Student: Which surface of the target, an acylphosphatase from Negativicutes, does this 70-residue minibinder cover? Here are the sequences.

Target: MADLVRYFGTATGRVQGVGFRMFVQQNALELGITGWVKNMDDGTVTMEVQGTQEAIDRLEEVIRQGNYFIKVQSFGLEVRDVIAMERRFDIRY

Starting binder: QEHEEFLEELRRFLEEELKDLREMYKEVMEEIFNGEEGISDEELKQMLRQLLKQYYRIVLDVVEKLRELR

The predicted pose of the binder on its target:
Amino acid sequence: MADLVRYFGTATGRVQGVGFRMFVQQNALELGITGWVKNMDDGTVTMEVQGTQEAIDRLEEVIRQGNYFIKVQSFGLEVRDVIAMERRFDIRY
Amino acid sequence: QEHEEFLEELRRFLEEELKDLREMYKEVMEEIFNGEEGISDEELKQMLRQLLKQYYRIVLDVVEKLRELR
């Protein structure tokens, strides 16, 4: 994983109260992505995701696809600096 | 201290993820008992599968967190 990139992401839509944080966490772990995901008081969900560009593209695809509880209306990514030695993907409260 | 931080993390995890599970459960029950133009059998099966997946993930994560104490 020599070519790591990091993004800050924001999801809107039916993304709280629908198991979205665990959905993101499980998919991120399967893809080797590190970072975090958090519900925001305004009803959005934010995250930081670090991994290969290919893994993050797959995660974004999965997020936009959702399921019949999870309905993402918009999802945006902004580049962030890579963090050394990050090994976990955590749900933050 | 690490023990207290772990217990607080576990408490927050359980409170938040069980809340999500309860909201999903409520939606399933609304579709079953109060849906007018009913959900298809396939859609209901998919809703139930996702509800159970959420439940099993919570259980598995608790088990893993307990192993980290050891």

Tutor: Its two helices lie across the target's stretch from R14 to M22, the loop carrying N67, Y68 and F69, and Y93 at the chain's end. Every structure and binding effect we discuss is computed, not measured. Each round is compared with the parent, the best design so far.

Student: Round one is M47Q. On the binder's second helix, M47 rests against the target's Y68 and F69.

Tutor: Predicted affinity is far lower, and the binder has no reliable placement. Glutamine is about as long as methionine, so its polar tip probably suits those aromatic rings poorly.

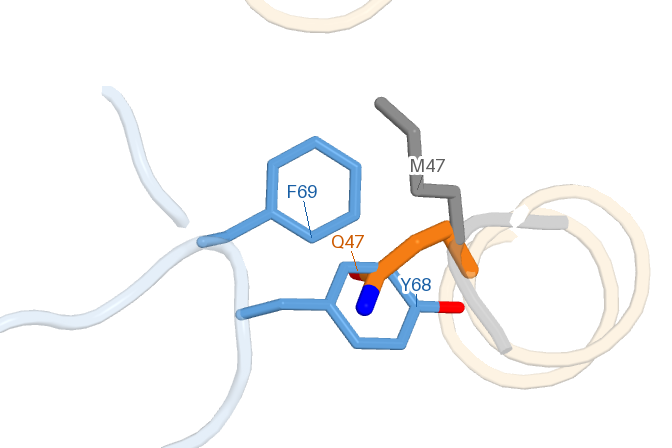
M47Q, laid onto the parent's pose, by the target's Y68 and F69, with the old side chain gray, the new one orange and target residues blue. Throughout, dashed lines are the polar contacts of just the one model drawn; only those that persist from model to model count as bonds in the text.

Student: Next comes R12H+E16R+E23I+L48M. The binder's R12 and E16 touch the target's Y93, and E16 forms a salt bridge with its R21. E23 grazes the target's G17, while L48 has no lasting contact.

Tutor: The modelled interface deteriorates badly, leaving the pose uncertain. E16R puts a positive charge beside R21, a plausible cause, but four simultaneous mutations prevent assigning blame.

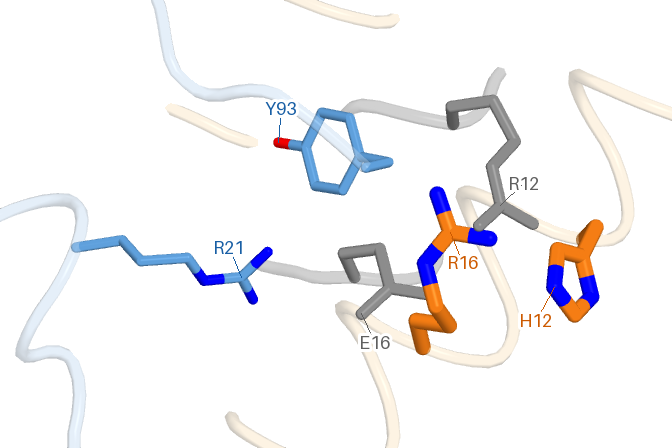
E16R and R12H near the target's R21 and Y93.

Student: What about M24Q? On the first helix, M24 lies against the target's V18 and F69.

Tutor: It comes out behind in the prediction. Q24 keeps both contacts and adds a hydrogen bond to V18's backbone, which may not repay the cost of burying an amide. Elsewhere, the binder's K65 approaches the target's like-charged R88, and the binder's Q50 stops packing against Y68.

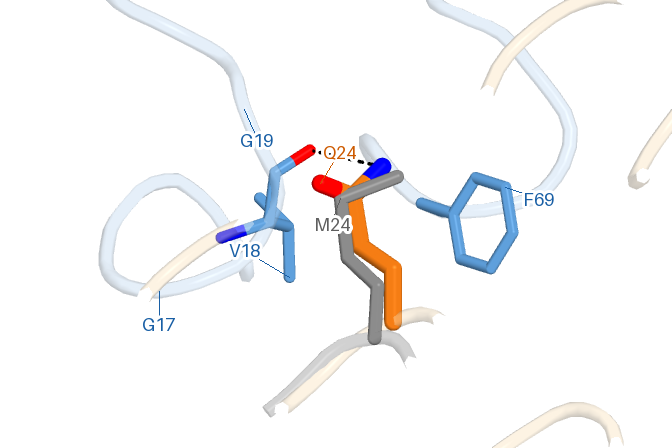
M24Q among the target's G17, V18, G19 and F69.

Student: And L60K, where the second-helix leucine makes no consistent target contact?

Tutor: That is predicted to be harmless, though no gain, so the parent stays. The lysine also remains off the interface. The binder's Q50 loses its packing on the target's Y68 here too, suggesting that this contact matters little.

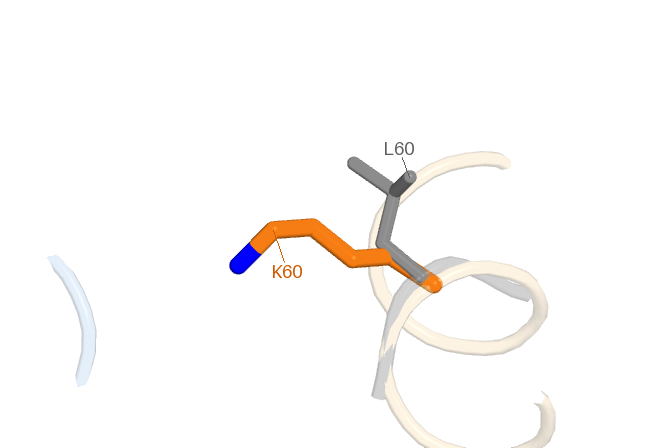
L60K, with no target residue near enough to draw.

Student: Then E17S. The binder's E17 pairs with the target's R21, touches M22 and hydrogen-bonds to Y93.

Tutor: Expect it to hurt greatly: the prediction finds no dependable binding position. Serine is uncharged and probably too short to link those three residues.

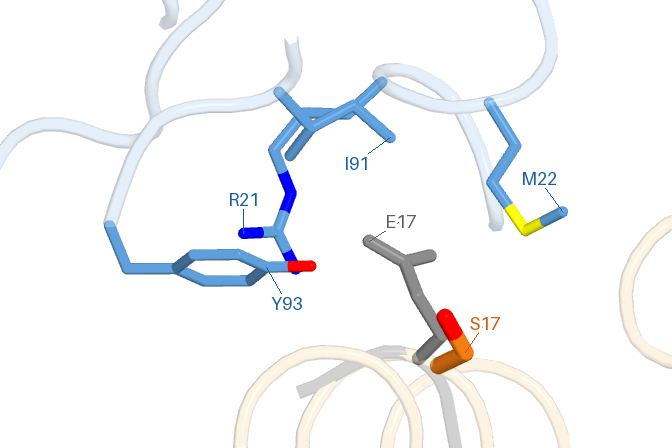
E17S facing the target's R21, M22, I91 and Y93.

Student: How does E16W fare, replacing the glutamate that meets the target's R21 and Y93?

Tutor: Predicted affinity is lower. Tryptophan still lies against Y93 but cannot form the salt bridge, so charge seems more valuable here than a large ring.

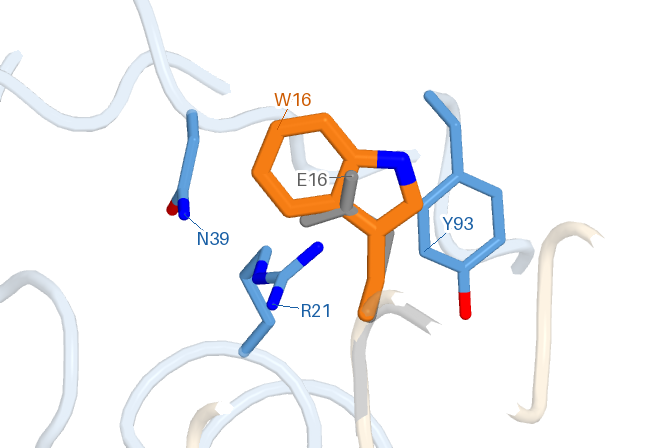
E16W with the target's R21, N39 and Y93.

Student: R49Q changes a second-helix arginine with no regular partner on the target.

Tutor: The modelled interface is essentially as good as before, and the parent is retained. Q49 finds no partner either, which presumably explains the indifference, and again the binder's Q50 gives up packing on the target's Y68.

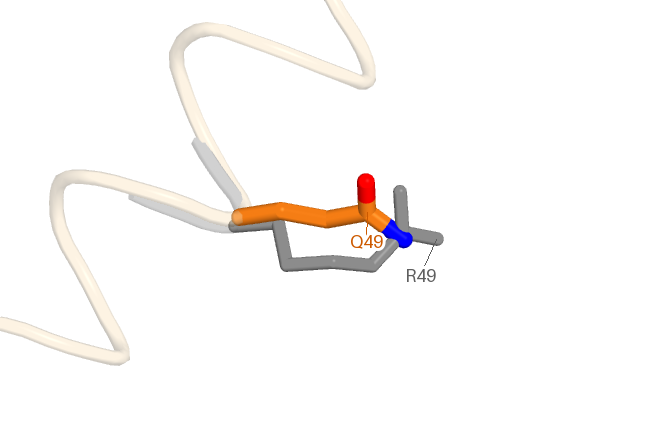
R49Q, with no target residue within drawing range.

Student: Now E27W+E43V+Q46Y+D61F. The binder's E27 bridges to the target's R14 and touches F69. E43 brushes Y68, D61 brushes M22 and Q25, and Q46 has no stable contact.

Tutor: This set falls far behind in the prediction, without a trustworthy pose. Three new aromatic side chains might crowd the interface, and three negative charges disappear, but the effects cannot be separated.

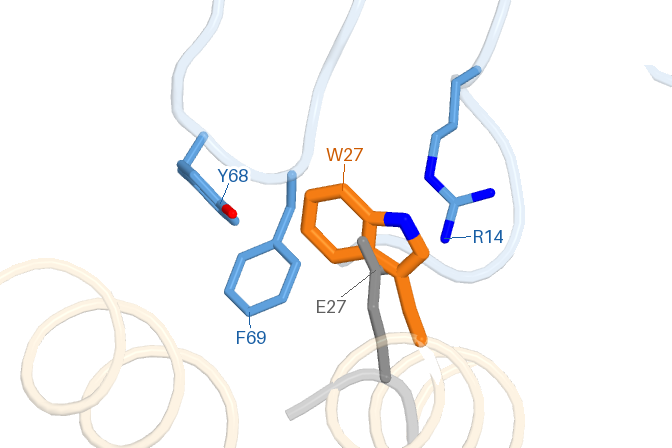
E27W beside the target's R14, Y68 and F69.

Student: What happens with D20V? The binder's D20 sits against the target's G17 and G19, hydrogen-bonds to G19's backbone and pairs with R21.

Tutor: It is predicted to be very harmful, and no clear binding mode emerges. Glycines leave the backbone accessible, and aspartate can engage both that backbone and the nearby arginine. Valine's side chain can make neither polar interaction, the likely problem.

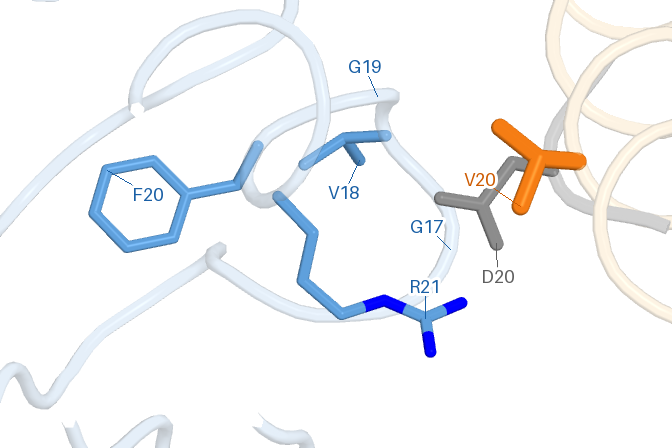
D20V at the target's loop and helix, from G17 to R21.

Student: M24I puts another hydrophobic residue where methionine meets the target's V18 and F69.

Tutor: The modelled interface deteriorates. I24 touches the same pair, while the binder's R12 leaves Y93 and its Q50 stops packing on Y68. Perhaps a rigid, branched side chain fits less well than flexible methionine.

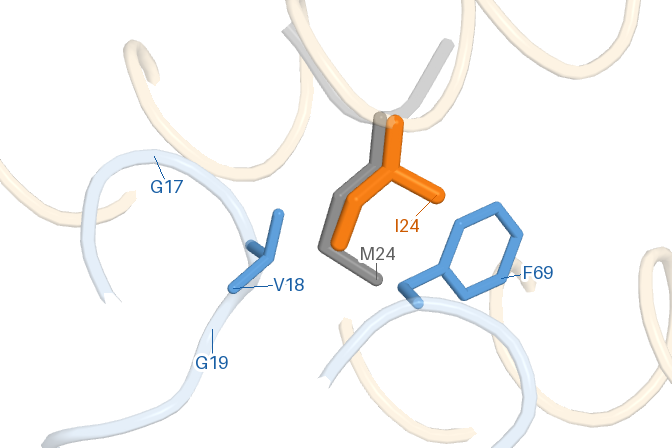
M24I next to the target's G17, V18, G19 and F69.

Student: And R57L? This second-helix arginine leans on the target's M22.

Tutor: Predicted affinity is higher, making this the new parent. L57 touches both M22 and Q26, although the binder's Q50 sheds its packing on Y68. Leucine probably offers methionine a better nonpolar partner, and it removes a positive charge from a site that contains target arginines.

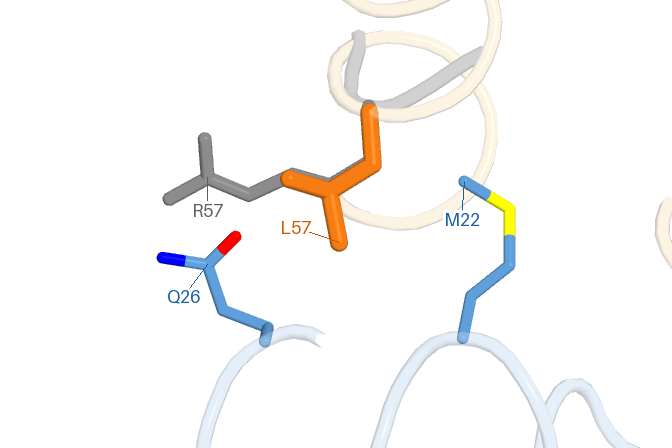
R57L against the target's M22 and Q26.

Student: Next is E27I+E31D+Q46E+Q50N. The binder's E27 meets the target's R14 and F69, E31 skims Y68, and Q46 lacks a steady partner. Q50 touches N67 and F69 and hydrogen-bonds to Y68's backbone.

Tutor: The combination comes out ahead in the prediction, and all four are carried forward. I27 trades the salt bridge for packing on R14 and stays against F69. D31 hydrogen-bonds to Y68, E46 touches Y68 and bonds to its backbone, and N50 preserves glutamine's contacts. Elsewhere in the binder, E23 gains G17 and L51 gains F69, while F13 loses Y93 and L57 loses M22. A closer grip on the aromatic loop may explain the gain, but no single mutation can be credited.

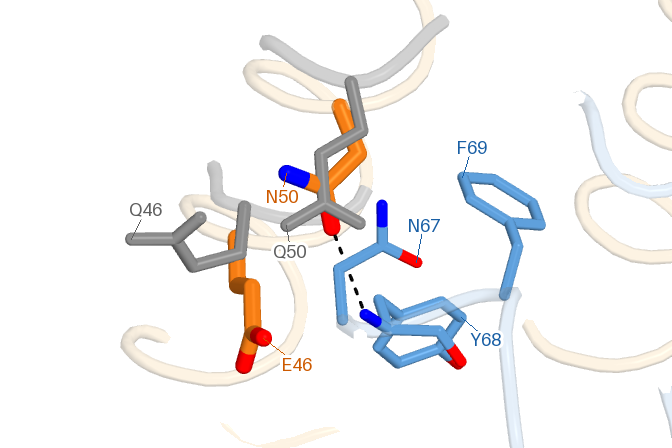
Q50N and Q46E along the target's N67, Y68 and F69.

Student: What of L51I, given that the binder's L51 now touches the target's F69?

Tutor: Predicted affinity hardly moves, and leucine stays. Isoleucine reaches F69 too, so this position seems to accept either shape.

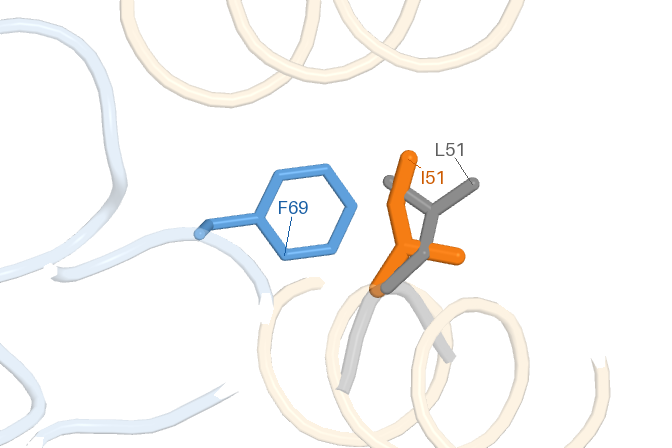
L51I beside the target's F69.

Student: Take L10I+E23N+M24Q+L51I. The binder's L10 is off the interface, E23 touches the target's G17, M24 touches V18 and F69, and L51 touches F69.

Tutor: Together they are expected to hurt. N23 and Q24 add hydrogen bonds to the backbones of G17 and V18 respectively, packing on V18 and F69 persists, and I10 makes no contact. M24Q is a reasonable suspect given its earlier result, though it isn't isolated here.

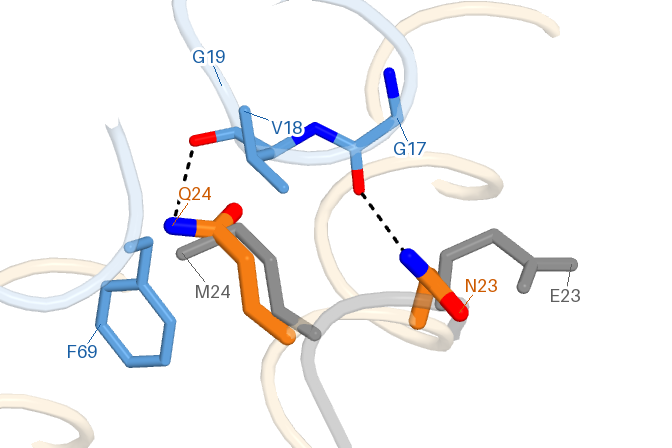
M24Q and E23N by the target's G17, V18, G19 and F69.

Student: How about Q54H? In this parent, Q54 on the second helix rests on the target's M22.

Tutor: The prediction puts it about level, so it isn't adopted. Histidine keeps the M22 contact, apparently an adequate substitute, and the binder's E46 loses its bond to Y68's backbone at no evident cost.

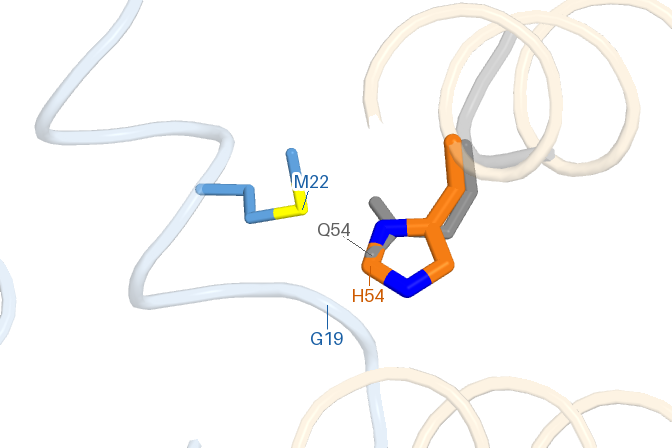
Q54H near the target's G19 and M22.

Student: M24I comes up on the current parent, where methionine still touches the target's V18 and F69.

Tutor: Here predicted affinity drops sharply. Isoleucine retains both neighbours, and the binder's F13 loses M22. The contacts don't explain so large a penalty, though a shape mismatch would fit both isoleucine results.

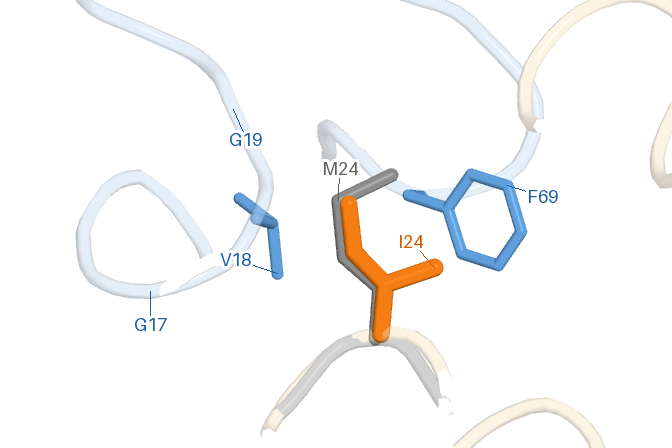
M24I with the target's G17, V18, G19 and F69.

Student: Then M47R, replacing the methionine against the target's Y68 and F69.

Tutor: It is predicted to do serious harm. R47 touches Y68 but not F69. The binder's E46 lets go of Y68 and its N50 leaves N67, although I27 gains Y68. With glutamine also faring poorly, this spot appears to need a nonpolar side chain.

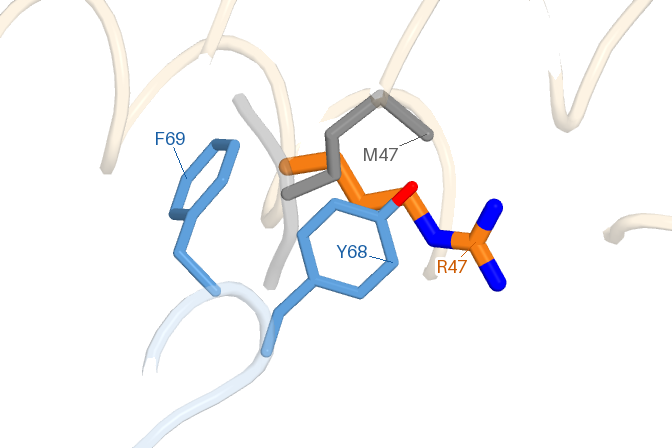
M47R at the target's Y68 and F69.

Student: What does F13G do? The first-helix phenylalanine currently packs against the target's M22.

Tutor: The modelled interface improves, and this becomes the parent. G13 only grazes Y93, but the binder's E17 now packs against Y93, and L57 and D61 settle onto M22. Glycine usually destabilizes helices, so the gain may come from removing a ring that kept these residues from seating closely.

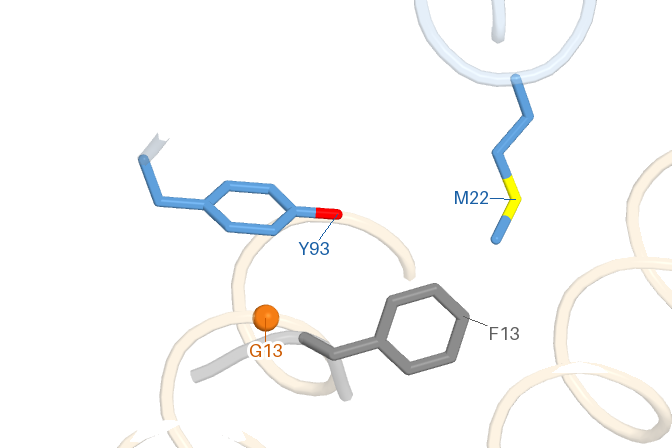
F13G near the target's M22 and Y93.

Student: And M24Q on this parent, with methionine again against the target's V18 and F69?

Tutor: It lands far behind in the prediction. Q24 keeps both contacts and bonds to V18's backbone as before, while I39, in the binder's connecting loop, loses Y68. Again the hydrogen bond seems a poor exchange for methionine's nonpolar fit.

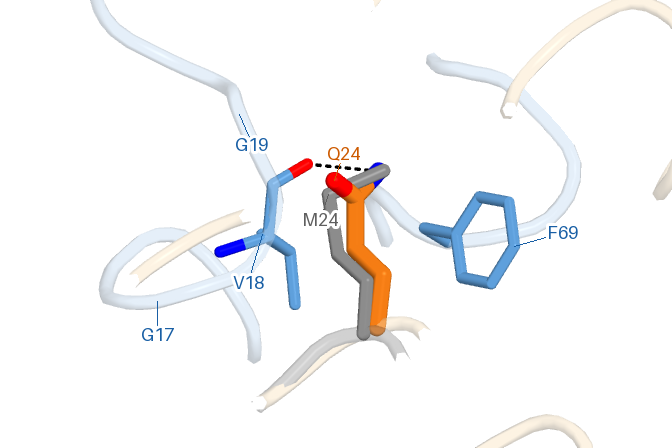
M24Q facing the target's G17, V18, G19 and F69.

Student: Which design is best overall?

Tutor: The one carrying F13G+E27I+E31D+Q46E+Q50N+R57L. It is predicted to bind far better than the start, with a confidently modelled interface.

Final binder: QEHEEFLEELRRGLEEELKDLREMYKIVMEDIFNGEEGISDEELKEMLRNLLKQYYLIVLDVVEKLRELR

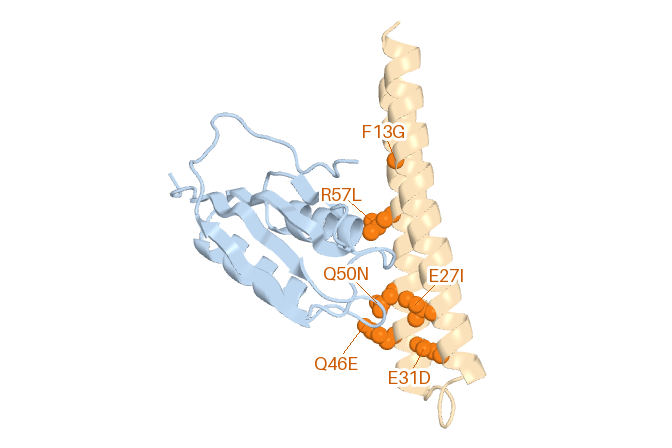
The final complex, with the target pale blue, the binder pale orange and side chains that differ from the start as orange spheres.

Student: So what does this target want from a binder?

Tutor: The predictions favor acidic residues around the target's R21: the binder's E16, E17 and D20, with E17 also bonding to Y93 and D20 to G19's backbone. They favor methionine at binder position 24, against V18 and F69, and at 47, against Y68 and F69. The binder's I27, V28 and L51 add nonpolar cover for F69, while D31, E46 and N50 engage Y68, though the mutations at 27, 31, 46 and 50 are supported only as a group.

Near the target's M22, the predictions favor leucine over arginine at binder position 57, alongside I58, and glycine over phenylalanine at 13. Binder positions 49, 51, 54 and 60 tolerate the substitutions tried. Avoid removing the acids around R21, placing polar or charged side chains at 47, or putting glutamine or isoleucine at 24, where neither an extra hydrogen bond nor hydrophobicity alone is predicted to replace methionine.